# A nanobody against a gamma-butyrobetaine hydroxylase-like domain

The target was a gamma-butyrobetaine hydroxylase-like N-terminal domain-containing protein from Planctomycetota.

Target sequence: MSASPIDIRALRDESRFEFVWPGGETTTLPFRFLRGRCPCANCVSENTGERLVGPEDVPADIAPVSLDTAGNYALKIGWSDNHDTGLFTWTYLKQLAHEHSQNQ

Starting nanobody, numbered sequentially along the chain: QVQLVESGGGLVQTGGSLRLSCAASGRTSSIHIIGWFRQAPGKEREFVSSILWSFRISFYANSVKGRFTISRDNAKNTVYLQMNSLKAEDTAVYYCAALLDSSANLYDDGEYDYWGQGTQVTVSS

In silico complex, binder last:
Amino acid sequence: MSASPIDIRALRDESRFEFVWPGGETTTLPFRFLRGRCPCANCVSENTGERLVGPEDVPADIAPVSLDTAGNYALKIGWSDNHDTGLFTWTYLKQLAHEHSQNQ
Amino acid sequence: QVQLVESGGGLVQTGGSLRLSCAASGRTSSIHIIGWFRQAPGKEREFVSSILWSFRISFYANSVKGRFTISRDNAKNTVYLQMNSLKAEDTAVYYCAALLDSSANLYDDGEYDYWGQGTQVTVSS
């Protein structure tokens, strides 16, 4: 499991998270990108691994409305589309930040 | 039961800085989020910033991004709002509030369970 970020900022009107990781690396993740990568069983088939709900299915104005941590390993996000079943591990968030930067 | 007391308000010139404090007492282990809201005369109360009680995750309204920073001192059960580059539009009564329900909409002032009395911030030219 990756170490947790030392700071997380949610920038609602810019529709993105900013993360500061141990060692000082800073990454960003747009809300829509992150919501479209939700790893829960409603978004990814348990049987096949196929993505069932992707970025094209996510409202353009999606935003987090509730947020909590799960132990020391993940972020639980409640979204403005009433989806709250996703658990985003720190490892996964870092992976997604890298993926996002490659698609710029 | 949670008690919240704001301090640090006052009169400041445009471009100046203030630091607001929100001291929490009572059953502080029940707090999920401390948020700052503000209300100018004749306007609706609006979200400013919030921070999780137990982890350094923060939220900002667009109007204050880059100028305001929210932080927490765990040893003092106190949340701070550092307000820099103040503008006339920042003039308001600032309230801190505690949200207990981790599934509630953190931007909705109606979801917050406990409120401070407010501290006046006045920004003059």

All structures and effects described here came from a prediction model, not from measurement, and may not reflect real binding.

## CDR2 and CDR3 along the target's V65–T69 strand

The first design combined L52V and A104R, and its predicted affinity worsened. Binder L52, in CDR2, had rested against target L67, and the shorter valine made no steady contact. In CDR3, the arginine only grazed target V65 and S66, as the alanine had, although binder S102 gained a hydrogen bond to target D68. The lost hydrophobic contact may have mattered, but the two swaps could not be separated. The starting nanobody remained the parent sequence.

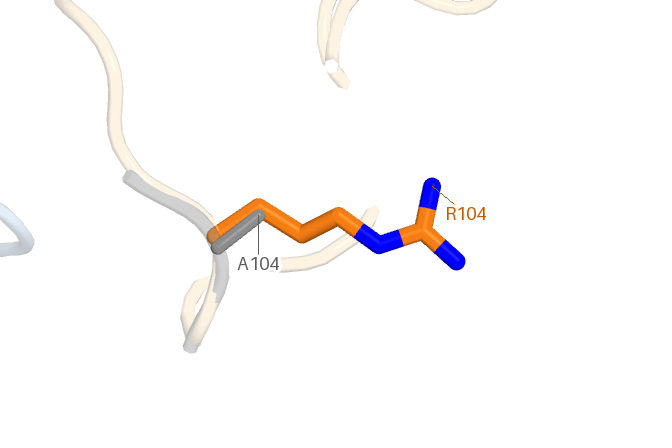
A104R, with no target residue near enough to draw; in the close-ups the old side chain is gray, the new one orange and target residues blue. Throughout, dashed lines are the polar contacts of just the one model drawn; the text goes by what most predictions agree on, which may be fewer bonds.

L106V, in CDR3, was probably a neutral change in the model. Valine kept both the backbone hydrogen bond to target V65 and the packing against it, so a smaller hydrophobic residue seemed able to do the same job. Elsewhere, binder F55 lost contact with target S4, and binder S102 stopped packing against target D68. The swap was not kept.

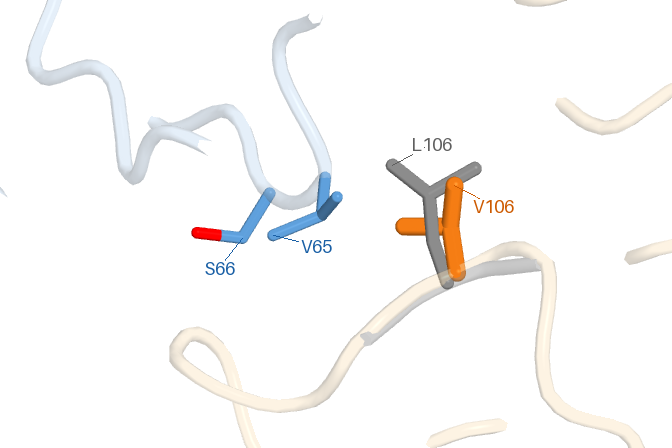
L106V beside target V65 and S66.

F59K was expected to weaken binding severely. This CDR2 phenylalanine had lain against target A10 and L67, bridging two strands, and with lysine the model could no longer place the nanobody reliably. Both target side chains are nonpolar, so a flexible, charged residue was probably a poor substitute for a broad ring. The parent sequence stood.

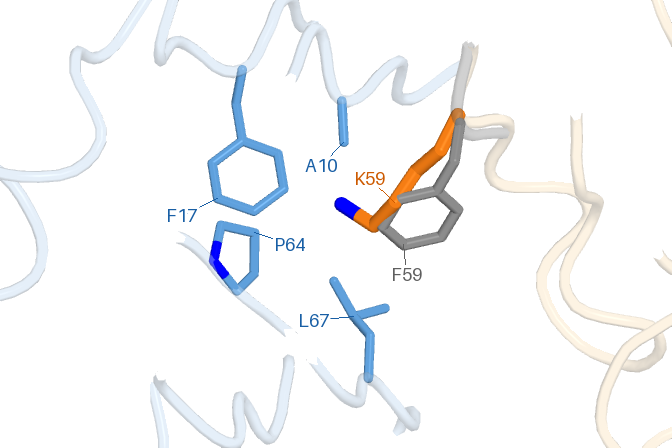
F59K, with the variant laid onto the earlier design's pose, near target A10, F17, P64 and L67.

## CDR2 and the target's N-terminal segment

The model indicated that F55T greatly weakened the interface. Binder F55 had reached target S4, T69 and W90, whereas the threonine design had no dependable pose and was dropped. A short side chain that branches close to the backbone may have been unable to reach across this part of the surface.

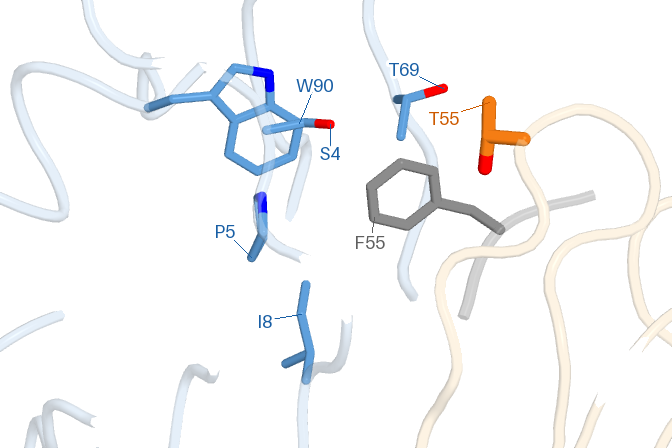
F55T with target S4, P5, I8, T69 and W90.

Together, L52Y and R56N lowered predicted binding sharply. Binder R56 had packed against target D7, formed a salt bridge with it and hydrogen-bonded backbone to backbone with target I8. Asparagine cannot supply that positive charge, and tyrosine may have been too bulky where binder L52 met target L67. No credible complex emerged to show which mattered more, and neither swap was kept.

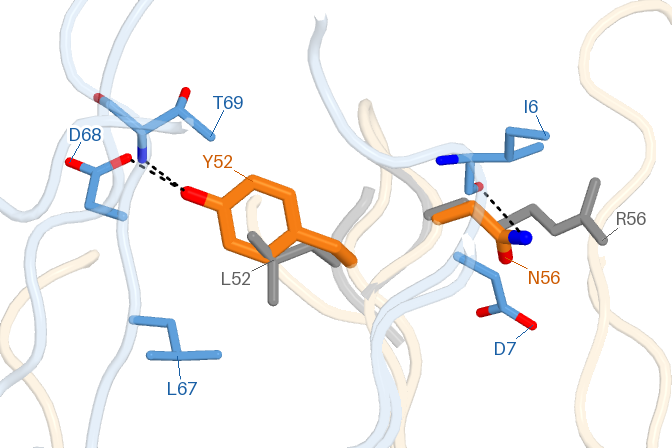
R56N and L52Y near target I6, D7, L67, D68 and T69.

With F55I and S58N, the nanobody was predicted to bind more weakly than the parent sequence. Binder I55 still touched target T69 but did not reach S4 or W90. Binder S58 had made backbone hydrogen bonds to target I8 and A10, much as neighboring β-strands do, plus a further bond to the I8 backbone. Asparagine retained only the backbone pairing with I8, and binder Y60 came away from target R9. Contacts thinned at both positions, so either swap could have contributed, and both were discarded.

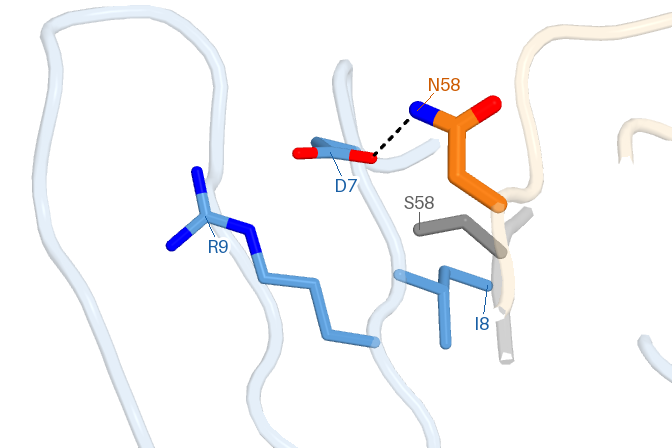
S58N beside target D7, I8 and R9.

The next design paired R56K with I57Y, and its predicted affinity improved. Lysine preserved what arginine had done, including the salt bridge to target D7 and the backbone bond to I8. Binder I57 had packed against target I8 and L67. Tyrosine kept those contacts, added D7 and hydrogen-bonded to the backbone of target P5, a plausible benefit of a large ring with a polar tip, though it was not tested alone.

Further along, binder N62 and K65 made additional contacts with target D13, and binder S102 gained a hydrogen bond to target D68, while binder F55 let go of target S4 and W90. This design became the parent sequence.

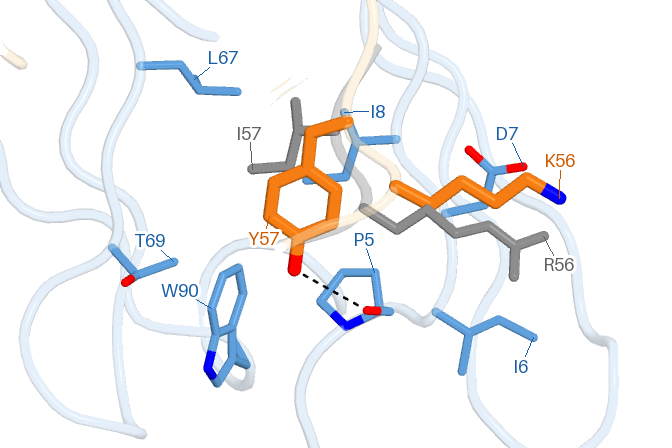
I57Y and R56K among target P5, I6, D7, I8, L67, T69 and W90.

## CDR3 near target V65 and the center of CDR2

L106V was tried again in this background and probably made a better binder, according to the model. Locally nothing changed, with the backbone bond and packing against target V65 intact. The differences lay in CDR2, where binder Y57 exchanged target L67 for W90 and binder F59 picked up target S66. The smaller residue may have let the nanobody settle a little differently. Since the same swap had been neutral earlier, its value appeared to depend on the surrounding sequence. V106 joined K56 and Y57 in the parent sequence.

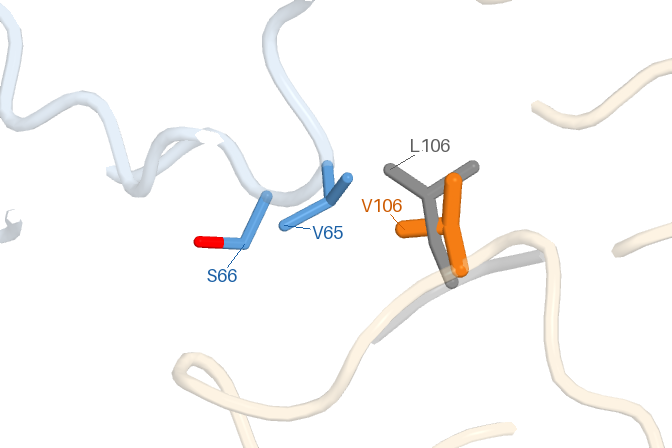
L106V next to target V65 and S66.

N105D was expected to leave binding about as it was. Aspartate packed against target V65 just as the binder's asparagine had. The two are nearly the same shape, which suggested that this contact was indifferent to the added negative charge. The parent sequence kept N105.

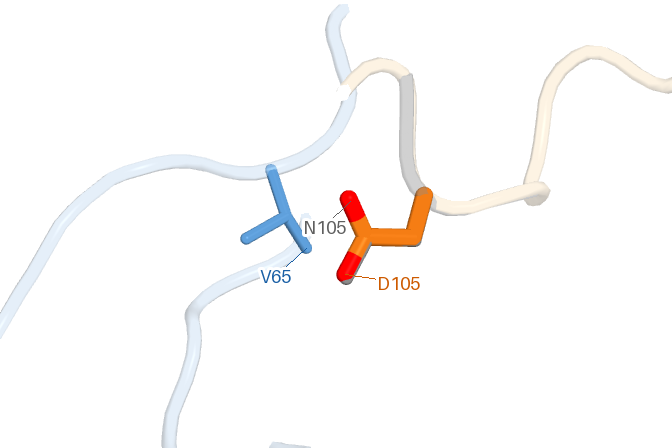
N105D beside target V65.

The model suggested that S58D with A104I badly weakened the interface. Binder S58 had paired with the backbone of target I8 and A10, and binder A104 had only brushed target V65 and S66. With both replaced, no trustworthy pose was found. A carboxylate could be costly so close to paired backbones, where it would have to shed water, but the bulkier residue at 104 could equally have been responsible. Both swaps were dropped.

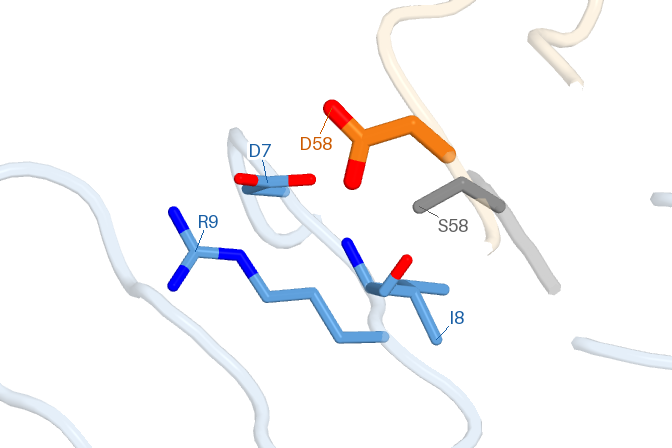
S58D alongside target D7, I8 and R9.

On its own, A104L lowered predicted binding steeply. The model again failed to settle on a complex, and the alanine's marginal contact with target V65 and S66 did not explain so large an effect. One possibility was that a small residue here helped CDR3 hold its shape, which would also fit the poorer designs containing arginine or isoleucine. Alanine stayed.

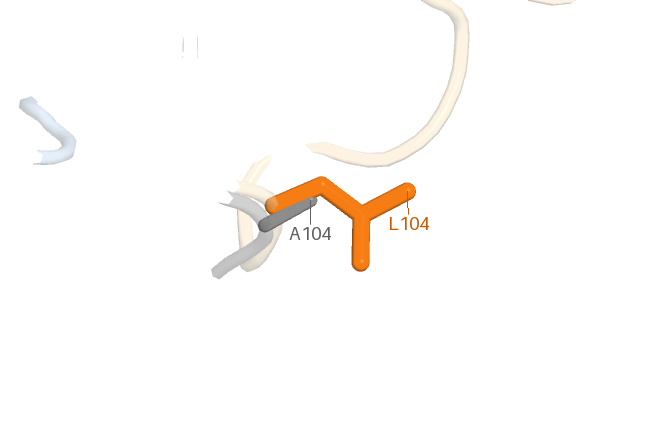
A104L, with no target residue close enough to be drawn.

The F59L design was predicted to bind far more weakly than the parent sequence. By now binder F59 covered target A10, V65, S66 and L67, and leucine retained only L67. Binder Y57 gained contacts with target P5 and T69, but binder K56 lost its packing and salt bridge with target D7 and its backbone bond to I8. Taken with the lysine result, this suggested that the site needed the breadth of the ring as well as its hydrophobicity. F59 was retained.

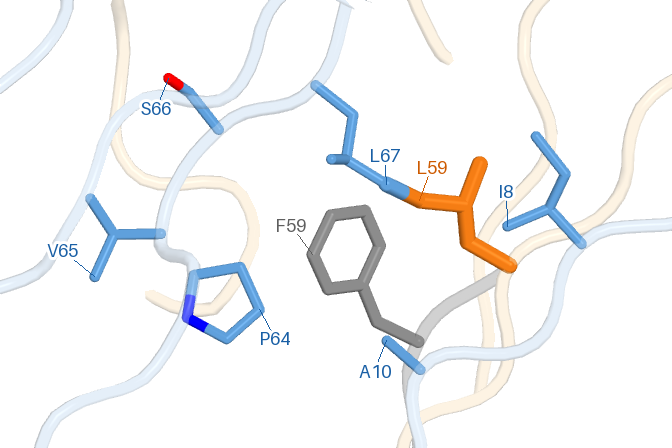
F59L among target I8, A10, P64, V65, S66 and L67.

S102A and V106D came next, both in CDR3, and predicted affinity fell a long way. Binder S102 had packed against and hydrogen-bonded to target D68, while binder V106 had held target V65 through both backbone and side chain. The new design could not be placed with confidence. Alanine removed a hydroxyl, and aspartate put a charge where leucine and valine had both suited a nonpolar neighbor. Either could have done the damage, and neither was carried forward.

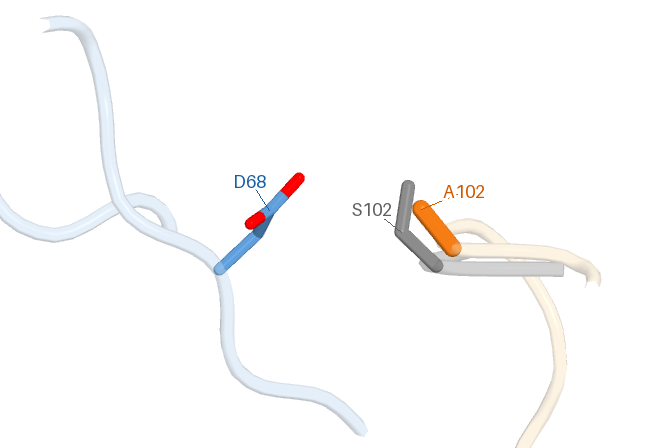
S102A, with the variant laid onto the earlier design's pose, beside target D68.

## The CDR2 loop and its backbone pairing with the target

Y57H with S58I probably made a much worse binder in the model, and the pose shifted. Binder Y57 had bonded to the backbone of target P5 and packed against I8, L75 and W90, whereas histidine touched only target I6. Binder I58 packed against target I8 but lost the serine's backbone bonds to I8 and A10. The backbone bond to I8 passed to binder F59, and binder K56 lost its hold on target D7 and I8, as though the paired strands had slipped out of register. The parent sequence was unchanged.

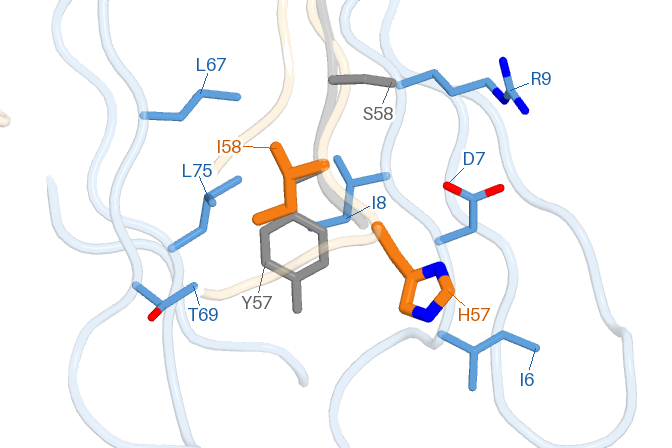
Y57H and S58I with target I6, D7, I8, R9, L67, T69 and L75.

S58I alone was also expected to weaken binding greatly. The pose moved again, with position 58 trading its backbone bonds for simple packing against target I8, and binder K56 losing D7 and I8. New contacts from binder Y57, F59 and Y60 to target I6, R9 and A10, respectively, did not compensate. Isoleucine was therefore enough to upset the pairing without the histidine. Along with the asparagine and aspartate designs, this suggested little room for anything larger than serine, which stayed.

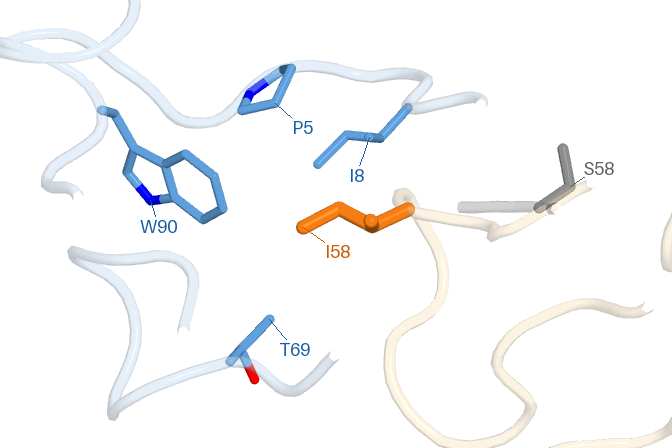
S58I, with the old binder laid onto the new pose, near target P5, I8, T69 and W90.

The model indicated that L52I weakened the interface considerably. In this parent sequence binder L52 hardly reached target L67, and the same was true of isoleucine, so direct contact did not account for the result. Yet binder K56 once more lost its salt bridge and packing with target D7 and its backbone bond to I8. Leucine may have been supporting the shape of CDR2 in a way that a β-branched residue could not, and it was retained.

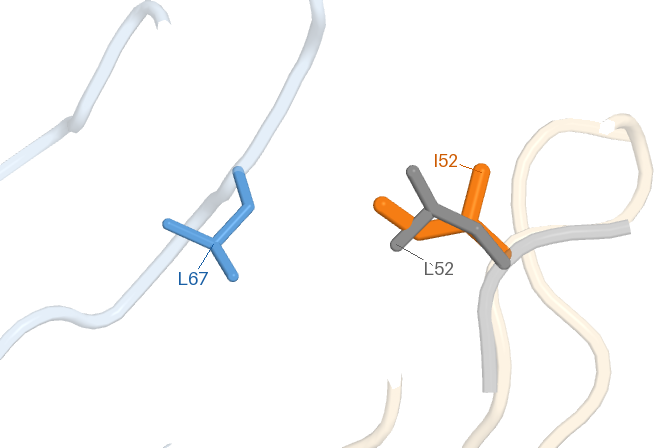
L52I near target L67.

L52V combined with S103A lowered predicted binding drastically, leaving no reliable pose. Binder L52 and S103 had made only glancing contact with target L67 and S66, respectively, so there was little direct interaction to lose. The result was consistent with a structural role for L52, since every design that replaced it fared worse, but S103A was never tested separately. Both swaps were discarded.

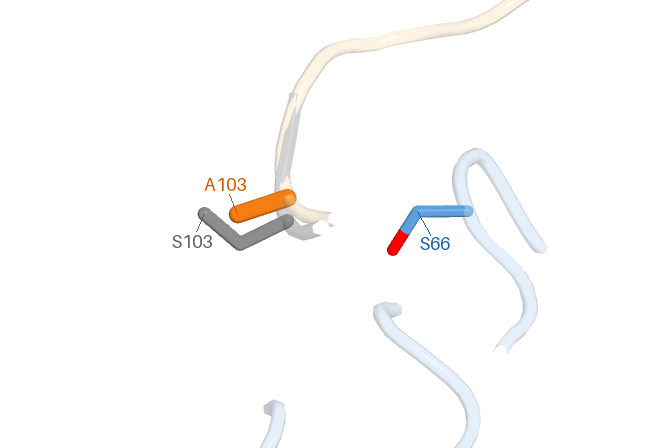
S103A near target S66.

With F55R, the nanobody was predicted to bind more strongly than the parent sequence. Binder F55 had by then been left packing only against target T69. Arginine gave up that contact and hydrogen-bonded to target S4, while framework residue Y60 of the binder gained packing against target L11 and a backbone bond to R12, extending the pairing. A long side chain with a polar end seemed to suit this edge of the site, and reach could also explain why the designs with threonine or isoleucine had done poorly in the earlier background. The swap was kept.

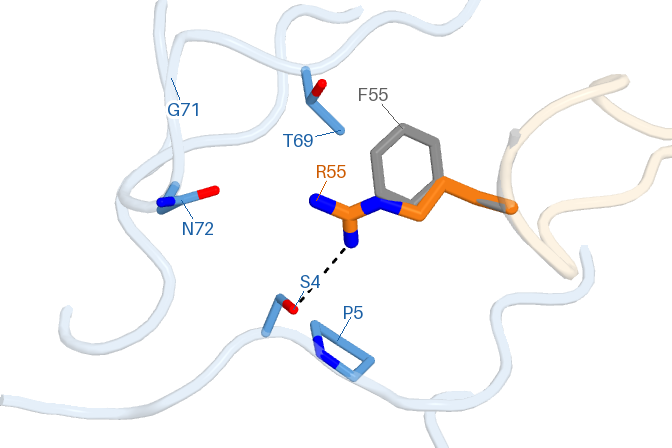
F55R with target S4, P5, T69, G71 and N72.

## What the target wants from a binder

The best design carried F55R, R56K, I57Y and L106V. Its interface was modelled with confidence, and it was predicted to bind far better than the starting nanobody.

Final sequence: QVQLVESGGGLVQTGGSLRLSCAASGRTSSIHIIGWFRQAPGKEREFVSSILWSRKYSFYANSVKGRFTISRDNAKNTVYLQMNSLKAEDTAVYYCAALLDSSANVYDDGEYDYWGQGTQVTVSS

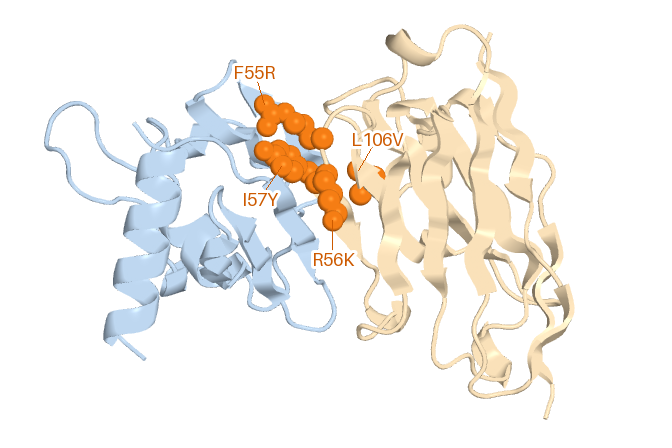
The whole final complex, with the target pale blue, the binder pale orange and the side chains that differ from the start as orange spheres.

The predictions favored a binder whose CDR2 and adjoining framework paired with the target's N-terminal strand, through backbone bonds from binder positions 56, 58 and 60 to target I8, A10 and R12. Along that stretch they favored a positive residue at 56 to meet target D7, a small serine at 58, and phenylalanine at 59 to span target A10 and P64–L67. Tyrosine at 57, introduced together with K56, offered both packing and a bond to the target P5 backbone. Once those were in place, arginine at 55 could reach target S4.

On the target's other strand, the favored arrangement had a compact hydrophobic residue at binder 106 against target V65, with binder S102 and the unvaried H32 at target D68. Binder position 105 accepted asparagine or aspartate.

The predictions argued against larger residues at binder 58 or 104, a short branched one at 55, lysine or leucine at 59, and replacing L52. Removing the charge at 56 or adding one at 106 was also suspect, though each was seen only alongside another swap. Binder L52 and A104 made little contact with the target, yet a single swap at either was enough to cut predicted binding sharply.